Nanobody edits against NrdH-redoxin, in questions and answers

A tryptophan in a loop is the landmark of this site, with a phenylalanine just before it and charged residues around it. The target is NrdH-redoxin from Arthrobacter, a small redox protein that passes electrons to ribonucleotide reductase. The binder is a nanobody. Every structure and every change in binding described here is computed; none is measured.

Target sequence: MDPVSGPTPTLELITKNECHLCTDARAVVARVAADLGLAWSETGIDGDAGLTARYGEEIPVVLVDGVPRDFWHIDPVRLRTVLERSMGV

Starting nanobody: QVQLQESGGGLVQAGGSLRLSCAASGTISLIYQMGWYRQAPGKEREFVATINIDGSTDYADSVKGRFTISRDNAKNTVYLQMNSLKPEDTAVYYCAVHVDDEPAKIYWGQGTQVTVSS

Numbers run sequentially along each chain, so they differ from the usual antibody schemes. The tryptophan is the target's Trp72. In the starting model, the binder's Tyr37, Gln33, Ala96, His98 and Ile106 all lie against it. Around it, the binder's Asp100 and Glu102 form salt bridges with the target's Arg78 and Arg69, and the binder's Arg45 pairs with the target's Glu57. Each variant below changes the best design so far, which is replaced only when a variant is predicted to bind better.

1. Q: True or false: the p.Asp58Ile variant binds the target less tightly than the starting design does.
A: False; predicted binding is roughly equal, so Asp58 stays. This CDR2 residue packs against the target's Leu21 but sits near Asp24, another negative charge. Ile58 packs on the target's His73 instead. Removing the like charge probably helps about as much as losing the Leu21 contact hurts.

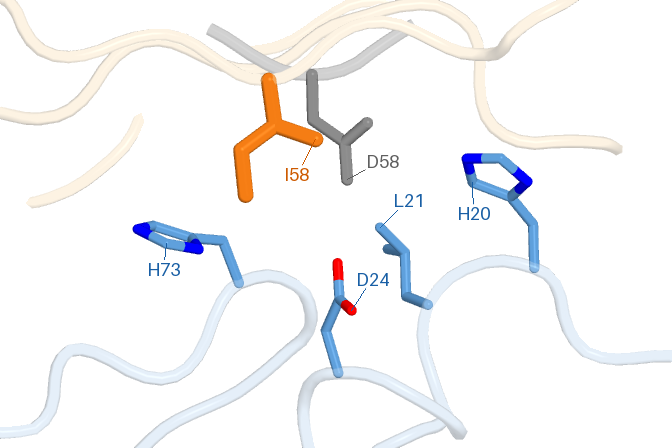
Close-up of p.Asp58Ile with the target's His20, Leu21, Asp24 and His73; the old side chain is gray, the new one orange and the target's residues blue. These views use one predicted model apiece and draw its polar contacts as dashes; the text follows the consensus of the predictions, so the two can differ.

2. Q: Answer with up, down, or flat: how does the p.Tyr59Val variant affect binding?
A: Flat, by prediction, and Tyr59 stays. In CDR2, Tyr59 uses its backbone for a hydrogen bond to the target's His20. With Val59 only a faint contact with His20 remains. That bond apparently contributes little to the predicted hold.

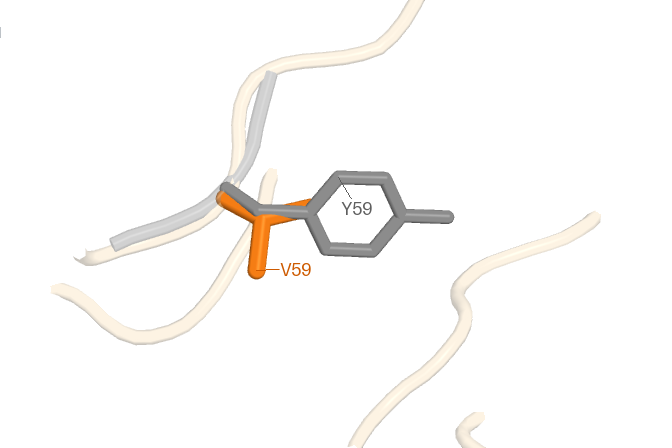
Close-up of p.Tyr59Val, with no target residue close enough to be drawn.

3. Q: What happens to affinity for the target when p.Ile106Asp is introduced into the binder?
A: Predicted affinity falls sharply, and Ile106 stays. This CDR3 residue packs on the target's Glu58, Phe71 and Trp72. The model finds no reliable placement for Asp106. A negative charge is likely a poor match for two aromatic rings and a neighboring glutamate.

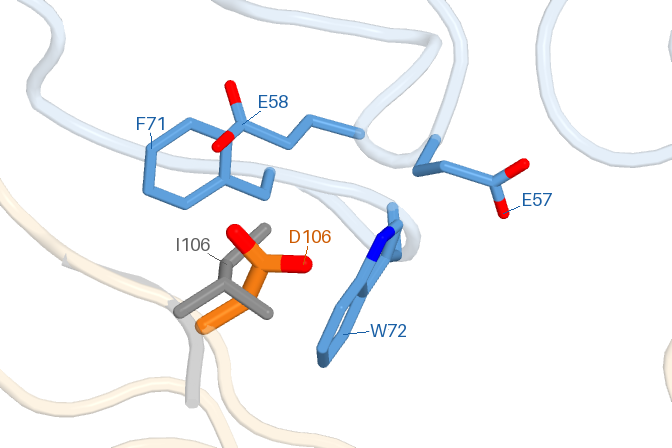
Close-up of p.Ile106Asp with the target's Glu57, Glu58, Phe71 and Trp72.

4. Q: Would p.Ile106Val likely compromise the hold of the binder on the target?
A: Unlikely; the predicted hold stays about the same, and Ile106 is kept. Val106 rests on the same three target residues, Glu58, Phe71 and Trp72. Valine is slightly smaller but just as greasy, which is probably why so little changes.

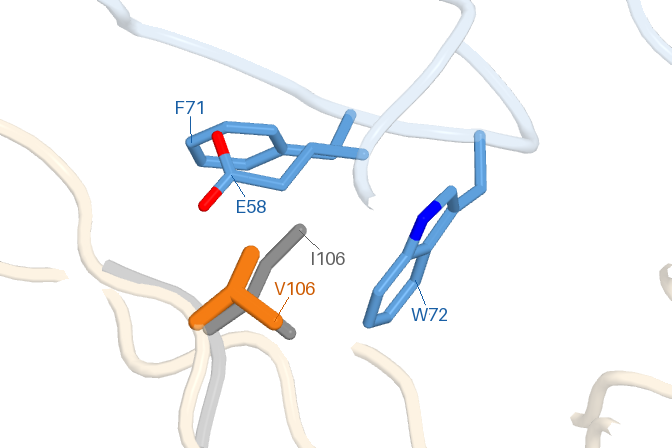
Close-up of p.Ile106Val with the target's Glu58, Phe71 and Trp72.

5. Q: True or false: the p.Tyr59Leu variant binds the target less tightly than the best design so far does.
A: False; the two are predicted to bind about equally, and Tyr59 remains. Leu59 keeps the backbone hydrogen bond to the target's His20, a bond that does not depend directly on the side chain. The tyrosine ring therefore seems dispensable here.

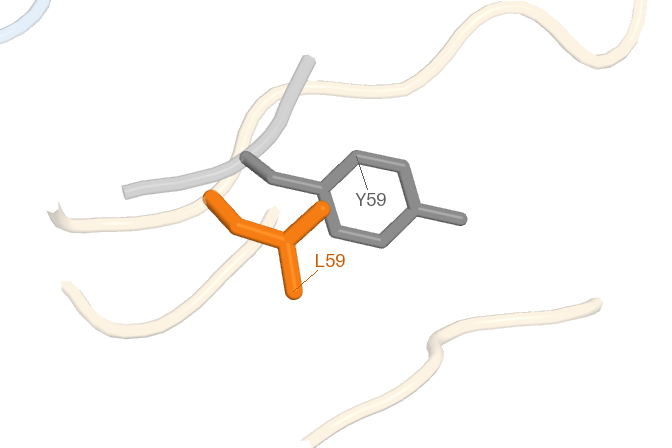
Close-up of p.Tyr59Leu, with no target residue close enough to be drawn.

6. Q: Answer with up, down, or flat: how does the p.Tyr32Val variant affect binding?
A: Flat, as predicted, so Tyr32 stays. This CDR1 tyrosine both hydrogen-bonds to the target's Arg78 and packs against it. Val32 cannot make the hydrogen bond but still packs on Arg78. The hydrogen bond therefore seems to add little.

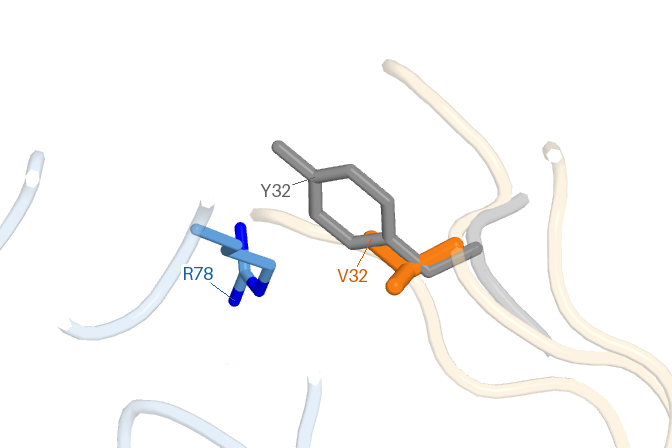
Close-up of p.Tyr32Val with the target's Arg78.

7. Q: What happens to affinity for the target when p.Gln33Trp is introduced into the binder?
A: Affinity is predicted to drop by a large margin, and Gln33 is kept. In CDR1, Gln33 hydrogen-bonds to the target's Asp70 and to the backbone of Phe71 and His73, while packing on Trp72 and His73. The position of Trp33 is uncertain in the model. Its bulk probably does not suit a spot so closely surrounded.

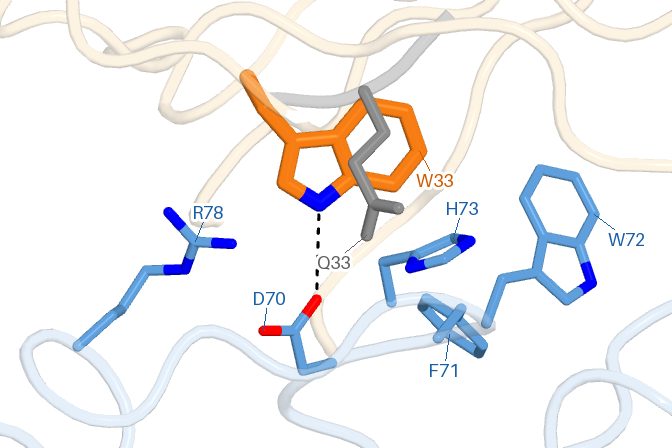
Close-up of p.Gln33Trp with the target's Asp70, Phe71, Trp72, His73 and Arg78.

8. Q: Would p.Gln33Val likely compromise the hold of the binder on the target?
A: Yes, the predicted hold is plainly weaker, and Gln33 stays again. It is the same glutamine, with the same bonds to the target's Asp70, Phe71 and His73. Val33 has no dependable modelled position, but its side chain cannot form hydrogen bonds at all, which is the likely cost.

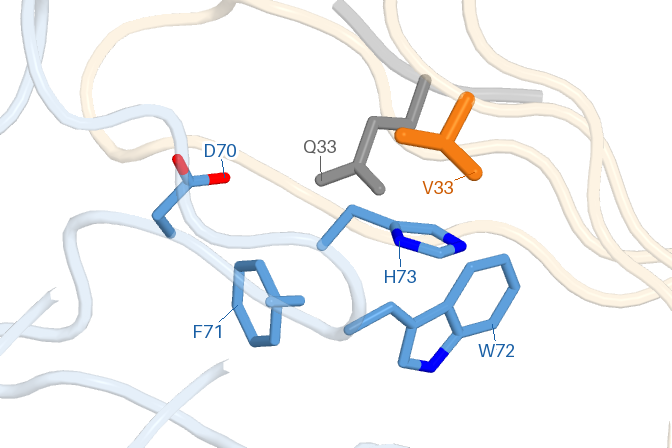
Close-up of p.Gln33Val with the target's Asp70, Phe71, Trp72 and His73.

9. Q: True or false: the p.His98Pro variant binds the target less tightly than the best design so far does.
A: False; it is predicted to bind more tightly, and Pro98 is carried forward. In CDR3, His98 hydrogen-bonds to the target's Asp70 and packs on Asp70, Phe71 and Trp72. Pro98 gives up Asp70 but keeps both aromatic neighbors. Meanwhile the binder's Asp100 adds a salt bridge with the target's Arg69 to the one with Arg78, and the binder's Trp108 moves from Glu57 to Trp72. The added charge pairing may account for the gain.

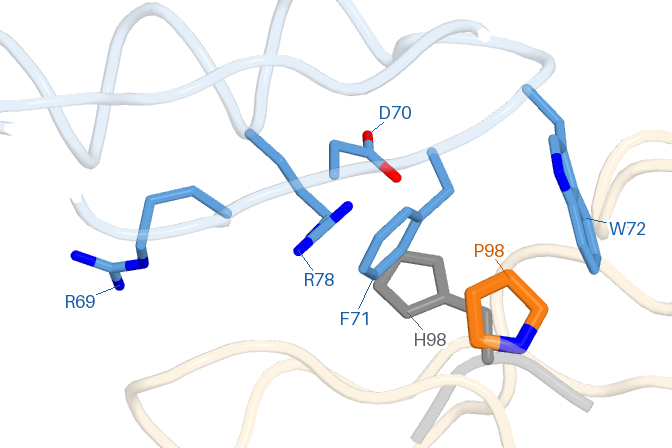
Close-up of p.His98Pro with the target's Arg69, Asp70, Phe71, Trp72 and Arg78.

10. Q: Answer with up, down, or flat: how does the variant combining p.Asn52Arg, p.Tyr59Asp, p.Pro98Tyr and p.Pro103Arg affect binding?
A: Down, and by a lot, in the prediction; none of the four is kept. Beforehand, Asn52 in CDR2 packs on the target's His73, Tyr59 makes its backbone bond to His20, Pro98 lies on Phe71 and Trp72, and Pro103 in CDR3 lightly meets Val67 and Pro68. None of the replacements is placed with confidence. Because they arrive together, the loss cannot be assigned to any one of them.

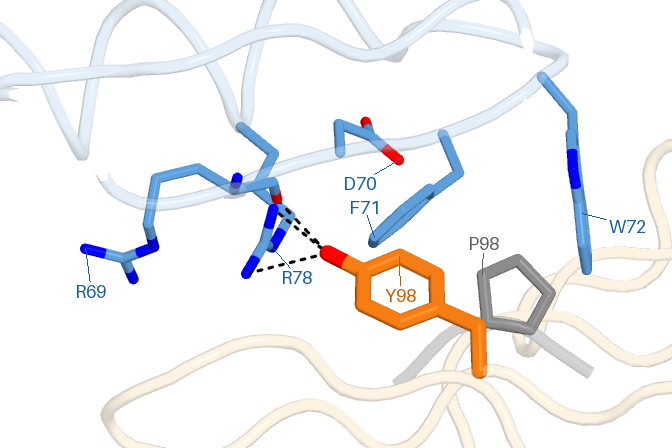
Close-up of p.Pro98Tyr with the target's Arg69, Asp70, Phe71, Trp72 and Arg78.

11. Q: What happens to affinity for the target when p.Val99Ile is introduced into the binder?
A: Predicted affinity holds steady, and Val99 stays for now. Although it lies in CDR3, residue 99 has no lasting contact with the target as either valine or isoleucine. A small change between two greasy side chains away from the interface would be expected to matter little.

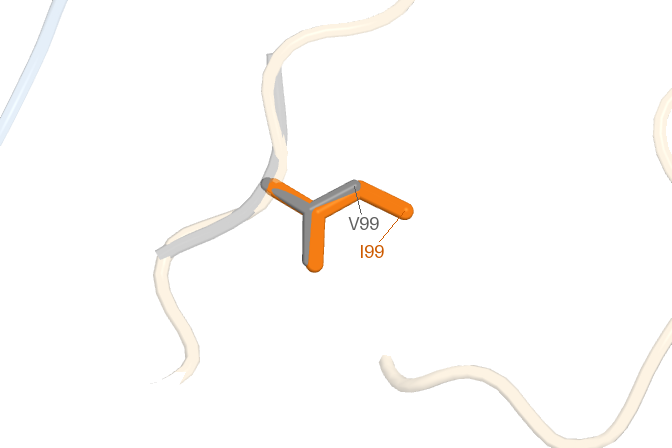
Close-up of p.Val99Ile, with no target residue close enough to be drawn.

12. Q: Would p.Ala104Gln likely compromise the hold of the binder on the target?
A: Yes, severely, according to the prediction, so Ala104 stays. This CDR3 alanine shares a backbone-to-backbone hydrogen bond with the target's Pro68 and packs on Pro68, Arg69 and Phe71. The model cannot place Gln104 clearly. A longer, polar side chain is probably too large for so close a contact.

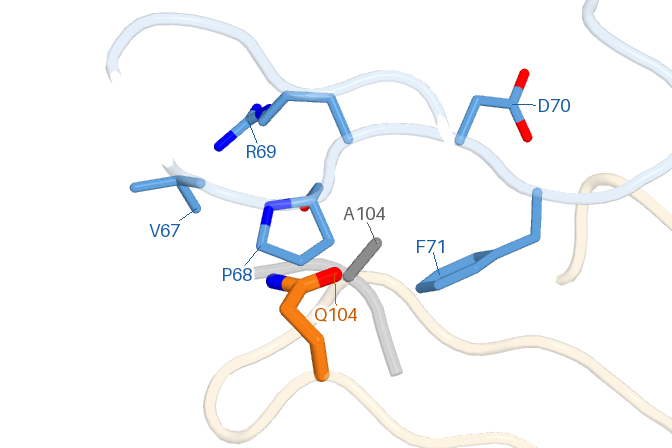
Close-up of p.Ala104Gln with the target's Val67, Pro68, Arg69, Asp70 and Phe71.

13. Q: True or false: the p.Leu30Arg variant binds the target less tightly than the best design so far does.
A: False; binding is predicted to be roughly equal, and Leu30 remains. This CDR1 position has no steady contact with the target before or after the edit. The new positive charge seems to find no partner there.

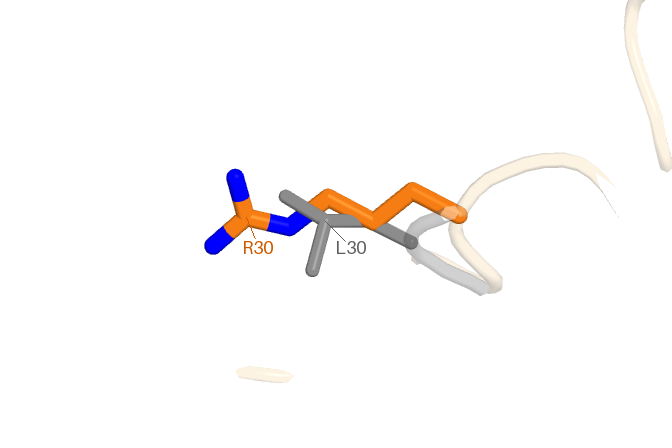
Close-up of p.Leu30Arg, with no target residue close enough to be drawn.

14. Q: Answer with up, down, or flat: how does the p.Asn52Ser variant affect binding?
A: Flat, in the prediction, and Asn52 is retained. Asn52 packs on the target's His73, whereas the smaller Ser52 only grazes it. That packing appears to be worth little by itself.

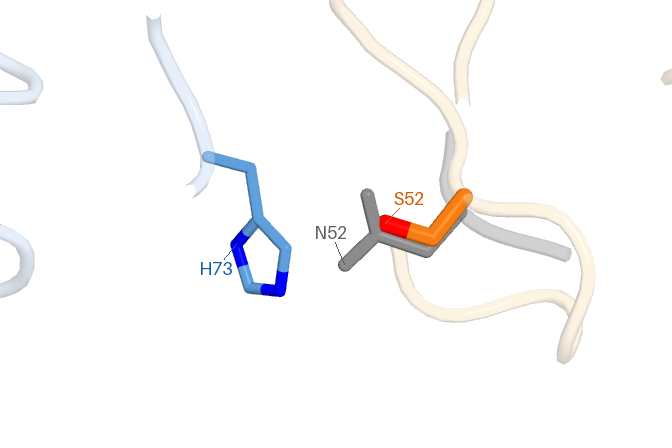
Close-up of p.Asn52Ser with the target's His73.

15. Q: What happens to affinity for the target when p.Gln33Glu is introduced into the binder?
A: Affinity is predicted to fall plainly, and Gln33 stays. Glu33 still packs on the target's Trp72 and His73 and hydrogen-bonds to His73, while the binder's Thr50 now packs on His73 too. What disappears is Gln33's bond to the backbone of Phe71. Glutamate is similar in size but negatively charged, and probably cannot reproduce glutamine's bonding.

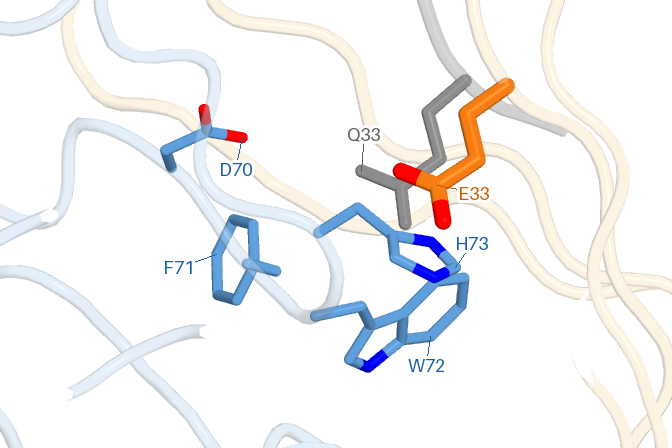
Close-up of p.Gln33Glu with the target's Asp70, Phe71, Trp72 and His73.

16. Q: Would p.Asp58Ile, now made alongside Pro98, likely compromise the hold of the binder on the target?
A: Unlikely; the hold is predicted to tighten, and Ile58 is carried forward with Pro98. Asp58 hydrogen-bonds to the target's His20 and packs on Leu21, still close to the negative Asp24. Ile58 packs on Leu21, Asp24 and His73, a wider greasy contact than the same edit makes in the starting design. That may be why it helps here, though the contacts do not prove it.

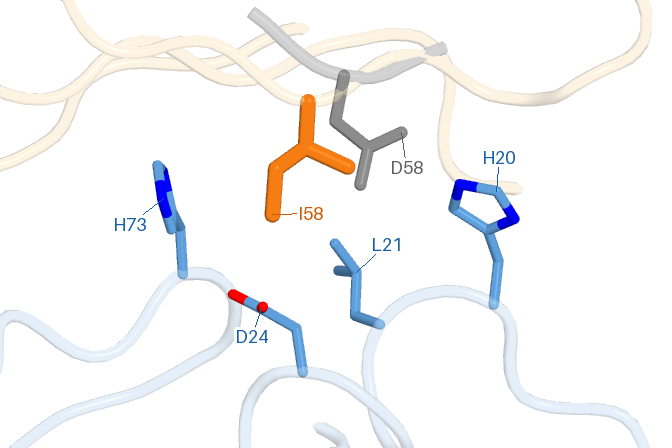
Close-up of p.Asp58Ile with the target's His20, Leu21, Asp24 and His73.

17. Q: True or false: the variant combining p.Thr50Ile, p.Asn52Ser, p.Ser56Asp and p.Val99Ile binds the target less tightly than the best design so far does.
A: False; it is predicted to bind more tightly, and all four edits join Pro98 and Ile58. In CDR2, Thr50 packs on the target's His73, while Ile50 reaches Leu21 and Trp72. Ser52 keeps only a trace of Asn52's contact with His73, Asp56 loses Ser56's faint touch there, and residue 99 remains out of contact. Greasy packing by Ile50 is a plausible help, but no variant tests it alone, so the gain belongs to the set.

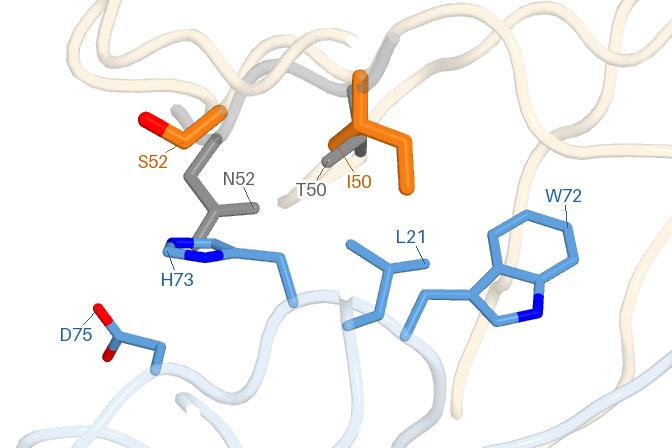
Close-up of p.Thr50Ile and p.Asn52Ser with the target's Leu21, Trp72, His73 and Asp75.

This last variant is the overall best, and its predicted binding is far better than the starting design's. It carries Ile50, Ser52, Asp56, Ile58, Pro98 and Ile99.

Final nanobody: QVQLQESGGGLVQAGGSLRLSCAASGTISLIYQMGWYRQAPGKEREFVAIISIDGDTIYADSVKGRFTISRDNAKNTVYLQMNSLKPEDTAVYYCAVPIDDEPAKIYWGQGTQVTVSS

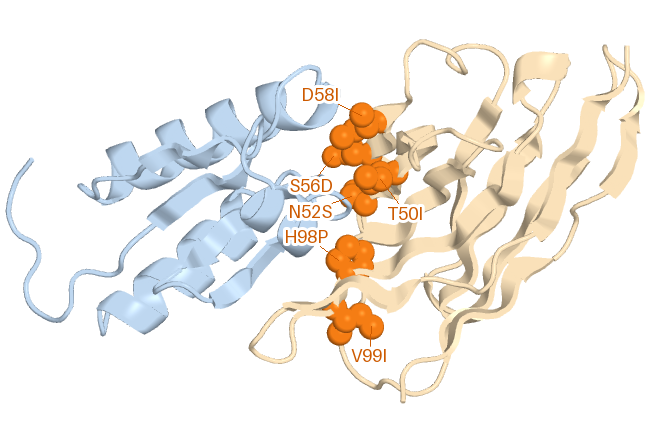
The whole final complex, with the target pale blue, the binder pale orange, and the side chains that differ from the start shown as orange spheres.

What does this target want from a binder? The predictions favor greasy side chains around Trp72 and Phe71. Position 106 accepts isoleucine or valine but not aspartate. Proline at 98 is favored over histidine. Isoleucine at 58 helps once Pro98 is present, though not in the starting design, so the value of an edit can depend on its surroundings. Isoleucine at 50 fits the same pattern, but its share is unproven.

Position 33 calls for glutamine: valine, glutamate and tryptophan are all predicted to be worse, tryptophan by the most. Position 104 favors a small residue, since glutamine is strongly disfavored beside Pro68 and Arg69. The target's Arg69 and Arg78 suit acidic partners, and Asp100 and Glu102 fill that role in the final model, although neither is varied here.

Other positions are forgiving. Tyr32 can become valine, Tyr59 can become valine or leucine, and Asn52 can become serine, each with little predicted change. Edits at 30 and 99, away from the target, also do little alone. The things to avoid are a negative charge at 106, bulk at 33 or 104, and reading blame for any single edit into the failed set of four at 52, 59, 98 and 103.